Mutating an antibody Fv against a bacterial BrnT family toxin

The target was a bacterial BrnT family toxin with the sequence: MKIECNPAKDKINQKKHGISLAAAAGMDWSRATIIQDERYDYGEDRYWVVDYIDNGKRLYILACTMQGQIIRAISLRKANKREVKRYGKQD

The starting Fv, numbered sequentially along each chain, was: VH: QVQLQESGGDLVKPGGSLRLSCAASGFLIEFSFLNWVRQAPGKGLEWLSSILSSGGRVNYADSVKGRFTISRDNAKNSLYLQMNSLRAEDTAVYYCARDNYFTLDYFMLAYWGQGTLVTVSS VL: QSALTQPPSASGSPGQSVTISCTGTSSDIGNLDDVSWYQQHPGKAPKLMIYEDTKRQSGVPDRFSGSKSGNTASLTVSGLQAEDEADYFCSSEPDNNGLVFGGGTKLTVL

Backbone model:
Amino acid sequence: MKIECNPAKDKINQKKHGISLAAAAGMDWSRATIIQDERYDYGEDRYWVVDYIDNGKRLYILACTMQGQIIRAISLRKANKREVKRYGKQD
Amino acid sequence: QVQLQESGGDLVKPGGSLRLSCAASGFLIEFSFLNWVRQAPGKGLEWLSSILSSGGRVNYADSVKGRFTISRDNAKNSLYLQMNSLRAEDTAVYYCARDNYFTLDYFMLAYWGQGTLVTVSS
Amino acid sequence: QSALTQPPSASGSPGQSVTISCTGTSSDIGNLDDVSWYQQHPGKAPKLMIYEDTKRQSGVPDRFSGSKSGNTASLTVSGLQAEDEADYFCSSEPDNNGLVFGGGTKLTVL
């Protein structure tokens, strides 16, 4: 999996959420929870990817598209309390 | 179009086992949050279990924990419920259901199968 | 059994309005944040009508509306029609414990 980031979207993400989209490369893609995003008819397949970044203890939500081995990051934010309860590690 | 179809409901004796299946079409279960819900005859709905996408968590209601096992086969696009140590109170119509994914943090079951009847009786 | 309390029955005449309540009980449900409402006709699977307290699912007539005050959510069915005769269930996700359904309300159209 290779992460691609639009520089303009990355600037917006850093301003809005305080983190670079490039940080998504620190997710463990072999164990991440991946859910298809069906909020709209985007004309493309969009996903939420839920995982920790590096060996950190904070859960993140990545919105992205996937085309083969390429992941195009759209937004990256911290998971809220309800998302941590639902998707976070137990034990 | 999203469709869910349960099968495997049958008459079984107390203490017996049964495996229910739910075939999905119109979406990939690999990227889906799927649930089992049951309804005893003339009674209300009871959530039993959920399974998140690949690498995700499984959860169980206390009433079935340790006796029921939720699983899936991504290649067959199918969800399963293995039911062991069955009791008379497990007699119900069993539904599989899918979240609508308008949000990650709220629980709403937008898509349901038609159900399969399990009867546990001597 | 259920942490959500609904009246077991409700009734109204064609064209009238009926409100079905759903009240959280005990600390398990204390605050109803994300109430959904399901309609179920006899022999059929439940159908999602309302989600996130007040939002109508696609294809649901606007005579179905949801509201919430304190620990009580309400489903109002206005302009009652014969096809509205069904069982209605509320649901929520209380802290830490997955999805919970109310006991259901049988709506009779007189």
């Amino acid at each position: 999996m290779k992460i691609e980031c639009n520089p303009a979207k990355d600037k917006i993400n850093q301003k809005k959420h305080g983190i670079s989209l490039a940080a998504a490369a620190g997710m463990d893609w072999s164990r991440a929870t991946i859910i298809q995003d069906e909020r709209y008819d985007y004309g493309e397949d969009r996903y939420w990817v839920v995982d920790y970044i590096d060996n950190g203890k904070r859960l993140y939500i990545l919105a992205c598209t996937m085309q083969g081995q390429i992941i195009r990051a759209i937004s990256l934010r911290k998971a809220n309390k309800r998302e941590v309860k639902r998707y976070g590690k137990q034990d | 179009q999203v469709q869910l179809q349960e099968s495997g409901g049958d008459l079984v004796k107390p203490g017996g086992s049964l495996r229910l299946s739910c075939a999905a079409s119109g979406f990939l279960i690999e990227f889906s949050f799927l649930n089992w819900v049951r309804q005893a005859p003339g009674k209300g709905l009871e959530w039993l279990s959920s399974i998140l996408s690949s690498g995700g968590r499984v959860n169980y209601a206390d009433s079935v924990k340790g006796r029921f096992t939720i699983s899936r086969d991504n290649a067959k696009n199918s969800l399963y419920l293995q039911m062991n140590s069955l009791r008379a109170e497990d007699t119900a119509v069993y539904y599989c259901a899918r979240d609508n994914y308008f949000t990650l943090d709220y629980f709403m079951l937008a898509y349901w199968g038609q159900g399969t009847l399990v009867t546990v009786s001597s | 059994q259920s942490a959500l309390t609904q009246p077991p029955s409700a009734s109204g005449s064609p064209g009238q309005s009926v409100t079905i309540s759903c009240t959280g009980t005990s600390s398990d449900i204390g605050n109803l944040d994300d109430v959904s409402w399901y309609q179920q006709h006899p022999g059929k699977a439940p159908k999602l009508m309302i989600y996130e307290d007040t939002k109508r699912q696609s294809g649901v007539p606007d005579r179905f509306s949801g509201s919430k005050s304190g620990n009580t959510a309400s489903l109002t069915v206005s302009g009652l029609q014969a096809e509205d005769e069904a069982d209605y269930f509320c649901s929520s996700e209380p802290d830490n414990n997955g999805l919970v359904f109310g006991g259901g309300t049988k709506l009779t159209v007189l």

Nothing was measured experimentally; all structures and binding effects were predicted by computation.

The first mutant was H:S54N/H:Y106T (H: and L: mark the antibody's heavy and light chains; target residues have no prefix). H:Ser54 in CDR-H2 grazed Ala32, Thr33 and Ile34, while H:Tyr106 in CDR-H3 rested against Arg82. Predicted affinity rose, and this became the parent sequence, the basis for further mutation and comparison. H:Asn54 made only light contacts, but H:Thr106 formed a backbone hydrogen bond to Arg86. That bond may have helped, although neither mutation was tested alone.

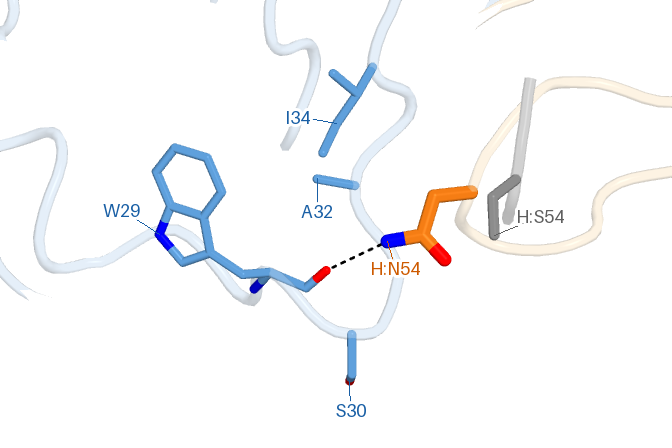
H:S54N near Trp29, Ser30, Ala32 and Ile34, with the old side chain gray, the new one orange and target residues blue. Here and below, any dashes link polar atoms that lie close in one sampled model; the description keeps to bonds found in a majority of the models.

In H:F33Y/H:D99W/H:L104W/H:F107Q, three of the original residues met Arg86: H:Phe33 and H:Asp99 lightly, H:Phe107 closely. H:Leu104 of CDR-H3 sat in a pocket formed by Ile35, Trp48, Ile61, Glu83 and Tyr87. Predicted affinity fell sharply. The complex could not be modelled reliably, so crowding by the tryptophans was only a possible explanation.

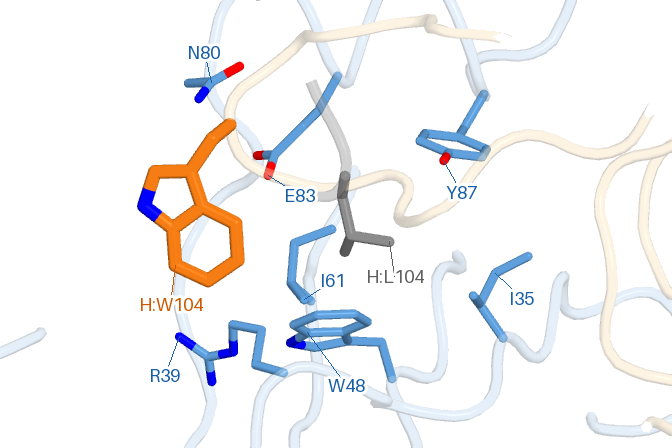
H:L104W superimposed on the parent complex, among Ile35, Trp48, Ile61, Glu83 and Tyr87.

H:D99N neutralized the CDR-H3 aspartate that brushed Arg86. Predicted affinity stayed about level, and the parent sequence was kept. The asparagine had no stable target contact, while H:Asp105 gained a salt bridge to Arg82. The charge at H:99 therefore seemed dispensable here.

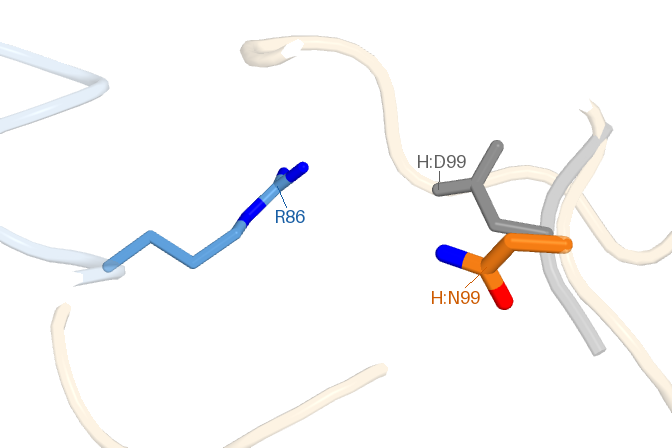
H:D99N beside Arg86.

H:Y101N replaced a CDR-H3 tyrosine lying against Ile35. This raised predicted affinity and was carried forward. H:Asn101 hydrogen-bonded to the backbone of Gln36, packed against Glu38 and shared a main-chain hydrogen bond with it, while H:Phe31 gained packing on Ile35 and Gln36. A small amide probably suited the exposed backbone at the end of this target strand better than a bulky ring.

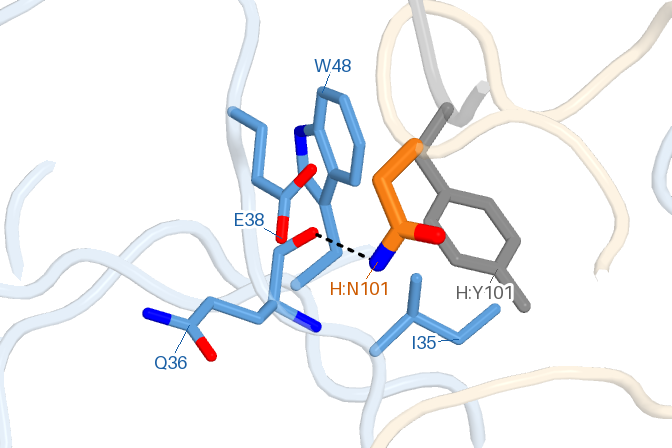
H:Y101N with Ile35, Gln36, Glu38 and Trp48.

The adjacent mutation H:N100Y altered a residue with no lasting target contact. Predicted affinity fell. The tyrosine found no partner either, and H:Asp105 lost its packing against Glu83. Direct contacts did not explain the result, which may have reflected a change in loop shape.

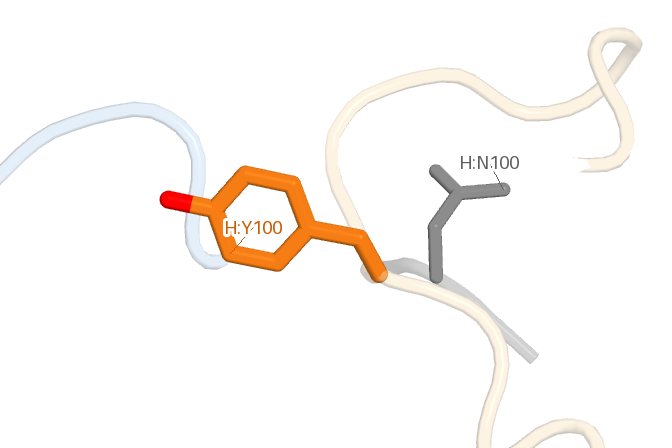
H:N100Y, with no target residue near enough to draw.

In CDR-H2, H:N59R replaced an asparagine hydrogen-bonded to Gln90. There was little change in predicted affinity, and the mutation was not kept. The arginine did not engage the target, and H:Arg57 lost its bond to the Lys85 backbone, suggesting that neither bond was essential.

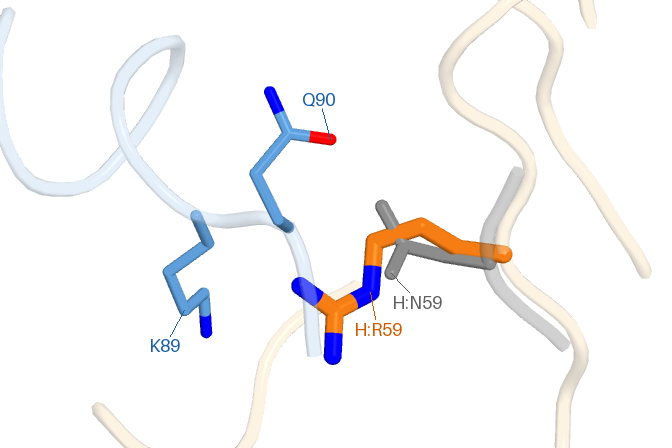
H:N59R near Lys89 and Gln90.

H:F31Y/H:L104F enlarged two side chains. H:Phe31 in CDR-H1 lay against Ile34, Ile35, Gln36 and Tyr47, pairing its backbone with that of Gln36; H:Leu104 occupied its pocket, with backbone bonds to Arg86 and Tyr87. A large fall in predicted affinity followed. H:Tyr31 kept most contacts, and H:Phe104 even reached Val50, but it lost both backbone bonds, and H:Asn101 let go of Gln36 and Glu38. The ring at H:104 may have displaced the loop, though H:F31Y could also have contributed.

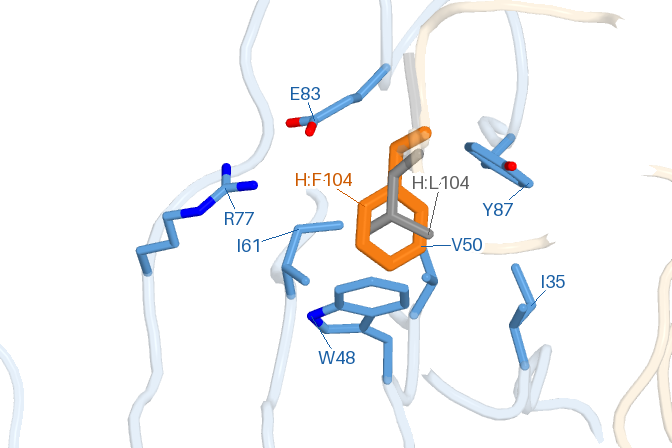
H:L104F among Ile35, Trp48, Val50, Ile61, Glu83 and Tyr87.

H:N101Y/H:L104I restored tyrosine in place of the asparagine bonded to Gln36 and Glu38, and exchanged the pocket leucine for its isomer. Predicted affinity fell. H:Ile104 touched the same pocket residues but lacked the backbone bond to Arg86, and H:Tyr101 packed against Ile35 and Glu38 without the asparagine's hydrogen bonds. Given the earlier single mutation, the reversion probably explained at least part of the loss.

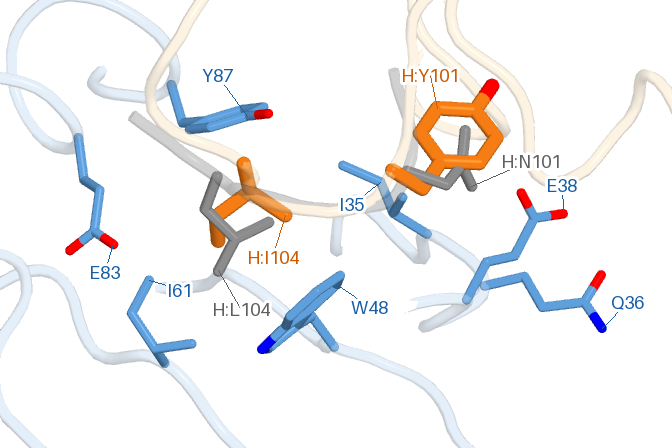
H:N101Y/H:L104I with Ile35, Gln36, Glu38, Trp48, Ile61 and Tyr87.

H:F102S removed a CDR-H3 ring that leaned on Glu38 and Arg39. Predicted affinity was essentially unchanged, so the parent sequence stood. The serine only skimmed Arg39 and Trp48, while Arg86 switched its salt bridge from H:Asp99 to L:Glu93. The ring apparently offered little net benefit.

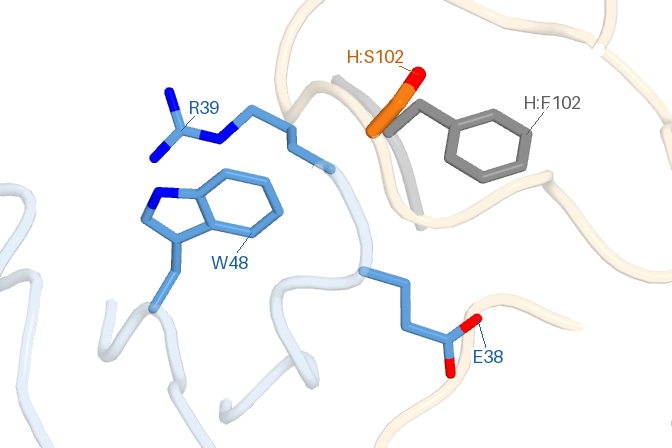
H:F102S beside Glu38, Arg39 and Trp48.

Next came H:N54D/H:N101L/H:T106I/L:E93Y. H:Asn54 bonded to the Arg31 backbone and touched Ala32, H:Asn101 held Gln36 and Glu38, H:Thr106 bonded to Arg86, and L:Glu93 in CDR-L3 grazed Lys85 and Arg86. Together these mutations lowered predicted affinity steeply. H:Ile106 kept its backbone bond and L:Tyr93 packed against Arg86, but H:Asp54 lost its bond and H:Leu101 merely rested on Ile35. Leucine's side chain cannot hydrogen-bond, one plausible cause among several.

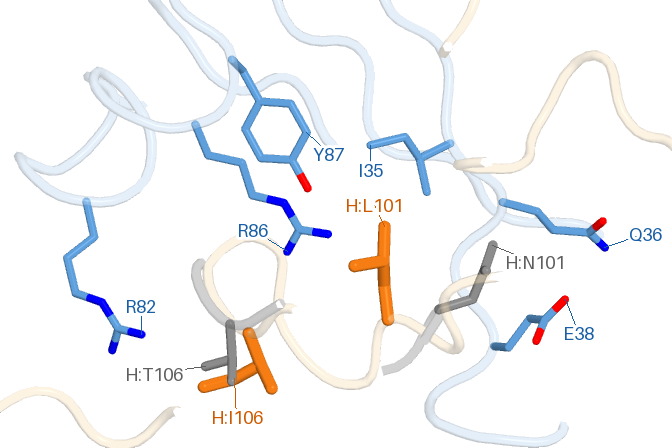
H:N101L/H:T106I with Ile35, Gln36, Glu38, Arg82, Arg86 and Tyr87.

H:F33Y/H:R98L/H:N101G/H:F107Y changed two phenylalanines packed against Arg86 and two partners of Glu38, the salt-bridging H:Arg98 and the hydrogen-bonding H:Asn101. Predicted affinity fell far below that of the parent sequence, and no dependable binding arrangement emerged. Removing both polar side chains near Glu38 may have been costly, but individual effects could not be separated.

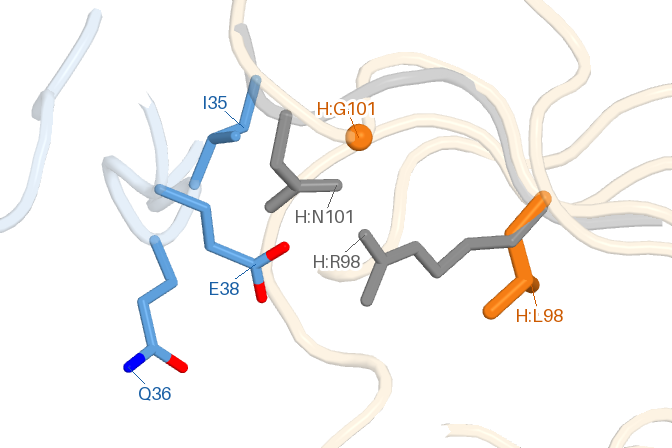
H:R98L/H:N101G superimposed on the parent complex, near Ile35, Gln36 and Glu38.

H:F102K put lysine in place of the ring against Glu38 and Arg39. Predicted affinity rose, giving a new parent sequence. The lysine packed against Arg39 alone, and L:Asn96 gained contact with Lys85. A flexible, positive side chain might have suited the nearby acids Asp37 and Glu38, but no salt bridge appeared to confirm this.

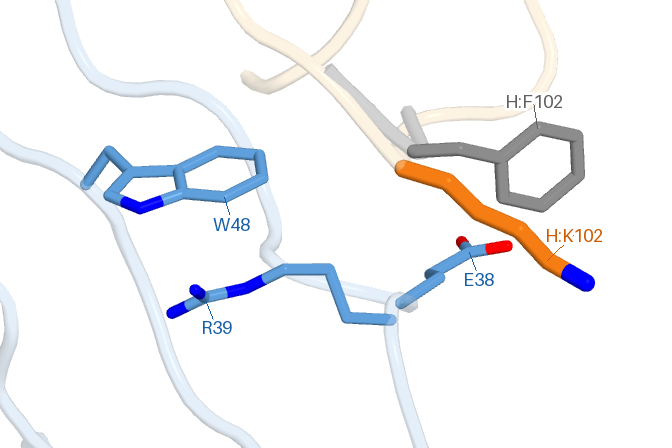
H:F102K beside Glu38, Arg39 and Trp48.

H:F31Y/H:L104D/H:T106S/L:D33E altered the phenylalanine along Ile34 to Gln36, the pocket leucine, the threonine bonded to Arg86, and a CDR-L1 aspartate paired with Arg82. The fall in predicted affinity was large. H:Tyr31 preserved its contacts, but H:Asp104 lost the hydrophobic ones and lay near the like-charged Glu83. The hydrogen bonds at H:101 and H:106 and the salt bridge at L:33 also disappeared. Placing a carboxylate at a greasy pocket with an acidic rim was the likeliest cause, though it was not tested separately.

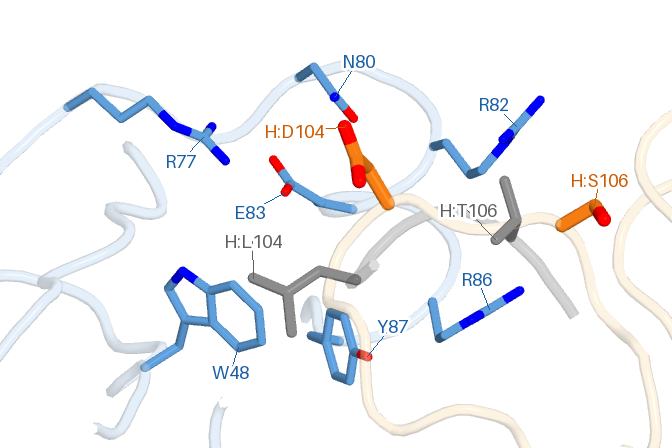
H:L104D/H:T106S with Trp48, Arg82, Glu83, Arg86 and Tyr87.

H:G56R added a long side chain where a CDR-H2 glycine just reached Thr33. Predicted affinity held steady, and glycine was retained. The arginine bonded to the Ser30 backbone and lay against Arg31. These contacts perhaps only repaid the cost of immobilizing it beside another positive charge.

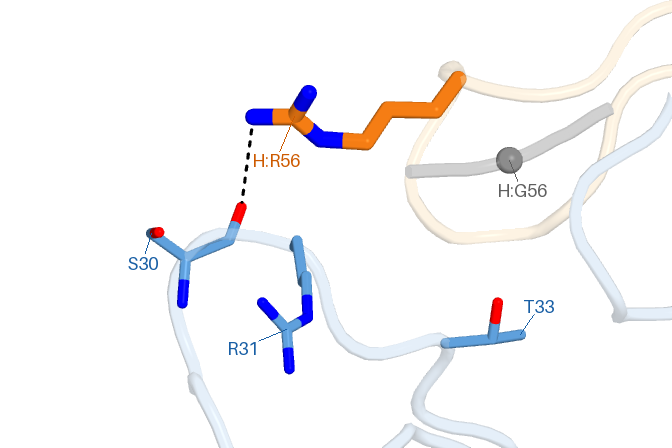
H:G56R near Ser30, Arg31 and Thr33.

H:R57T shortened the neighboring arginine, which hydrogen-bonded to the Lys85 backbone. This lowered predicted affinity. The threonine made no persistent contact, and L:Asn96 came away from Lys85. Because the same bond had been lost harmlessly in H:N59R, arginine's overall reach or charge probably mattered more than that one interaction.

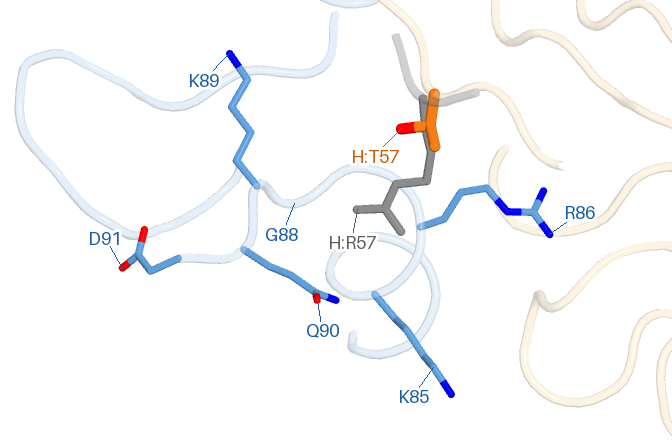
H:R57T with Lys85, Arg86, Gly88, Gln90 and Asp91.

H:F33E introduced an acid in CDR-H1, where the phenylalanine now made only slight contact with Ile35. Predicted affinity hardly moved, and the parent sequence remained. The glutamate formed a salt bridge with Arg86, while H:Arg57 lost its bond to Lys85. The cost of stripping water from the charges may have cancelled the bridge's benefit.

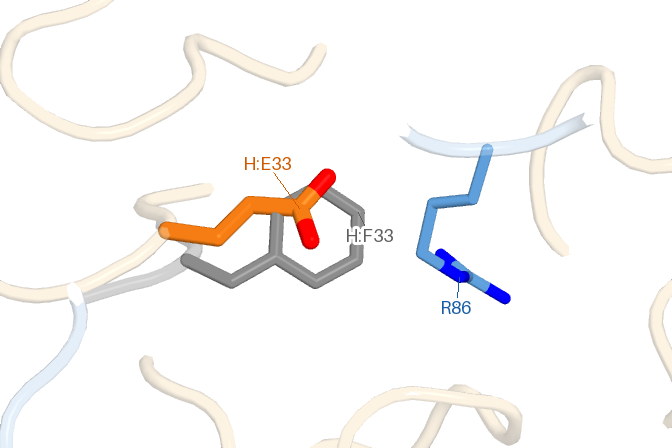
H:F33E beside Arg86.

H:F33E/H:L52S/H:T103S/L:D95K combined that mutation with three others. H:Leu52 packed against Tyr87, whereas H:Phe33, H:Thr103 and L:Asp95 only brushed Ile35, Trp48 and Lys85, respectively. Predicted affinity rose, and all four were kept. H:Glu33 again paired with Arg86, H:Ser52 lost steady contact, H:Ser103 remained peripheral, and L:Lys95 made a backbone bond to Lys85. H:Arg57 also gained packing against Arg86. The smaller H:Ser52 may have let its neighbors settle around Arg86, but no single mutation could be credited.

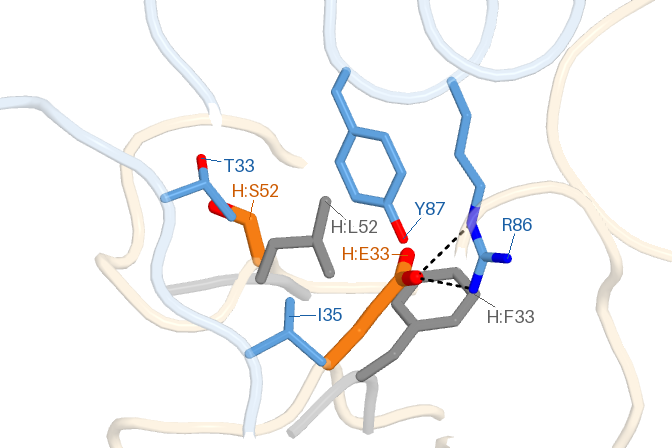
H:F33E/H:L52S with Thr33, Ile35, Arg86 and Tyr87.

This mutant was the best overall, with a confidently modelled interface and predicted affinity far above that of the starting Fv. It carried H:F33E/H:L52S/H:S54N/H:Y101N/H:F102K/H:T103S/H:Y106T/L:D95K, and its sequence was: VH: QVQLQESGGDLVKPGGSLRLSCAASGFLIEFSELNWVRQAPGKGLEWLSSISSNGGRVNYADSVKGRFTISRDNAKNSLYLQMNSLRAEDTAVYYCARDNNKSLDTFMLAYWGQGTLVTVSS VL: QSALTQPPSASGSPGQSVTISCTGTSSDIGNLDDVSWYQQHPGKAPKLMIYEDTKRQSGVPDRFSGSKSGNTASLTVSGLQAEDEADYFCSSEPKNNGLVFGGGTKLTVL

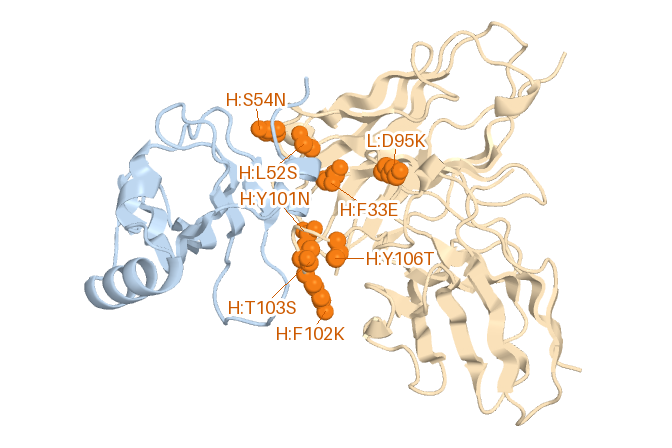
The final complex, with the target pale blue, the Fv pale orange and side chains that differ from the start as orange spheres.

The predictions favored a binder that followed the target from Ile34 to Glu38, with an aromatic ring at H:31, a small hydrogen-bonding amide at H:101 and H:Arg98 paired with Glu38. Leucine at H:104 filled the pocket around Trp48, Ile61 and Tyr87. In the final model, acids met the basic helix, H:Glu33 and H:Asp99 at Arg86 and L:Asp33 and L:Glu93 at Arg82, supported by backbone bonds from H:Thr106 and L:Lys95. Single mutations gave the clearest support to H:Asn101, H:Lys102, H:Arg57 and H:Asn100.

The predictions disfavored tyrosine at H:100, shortening H:Arg57 and giving up the amide at H:101. Every mutant with an aromatic, β-branched or acidic residue at H:104 also lost predicted affinity, although each carried other mutations. Extra contacts alone, as with H:Arg56, were not enough; the favored designs kept the pocket leucine and the surrounding backbone hydrogen bonds together.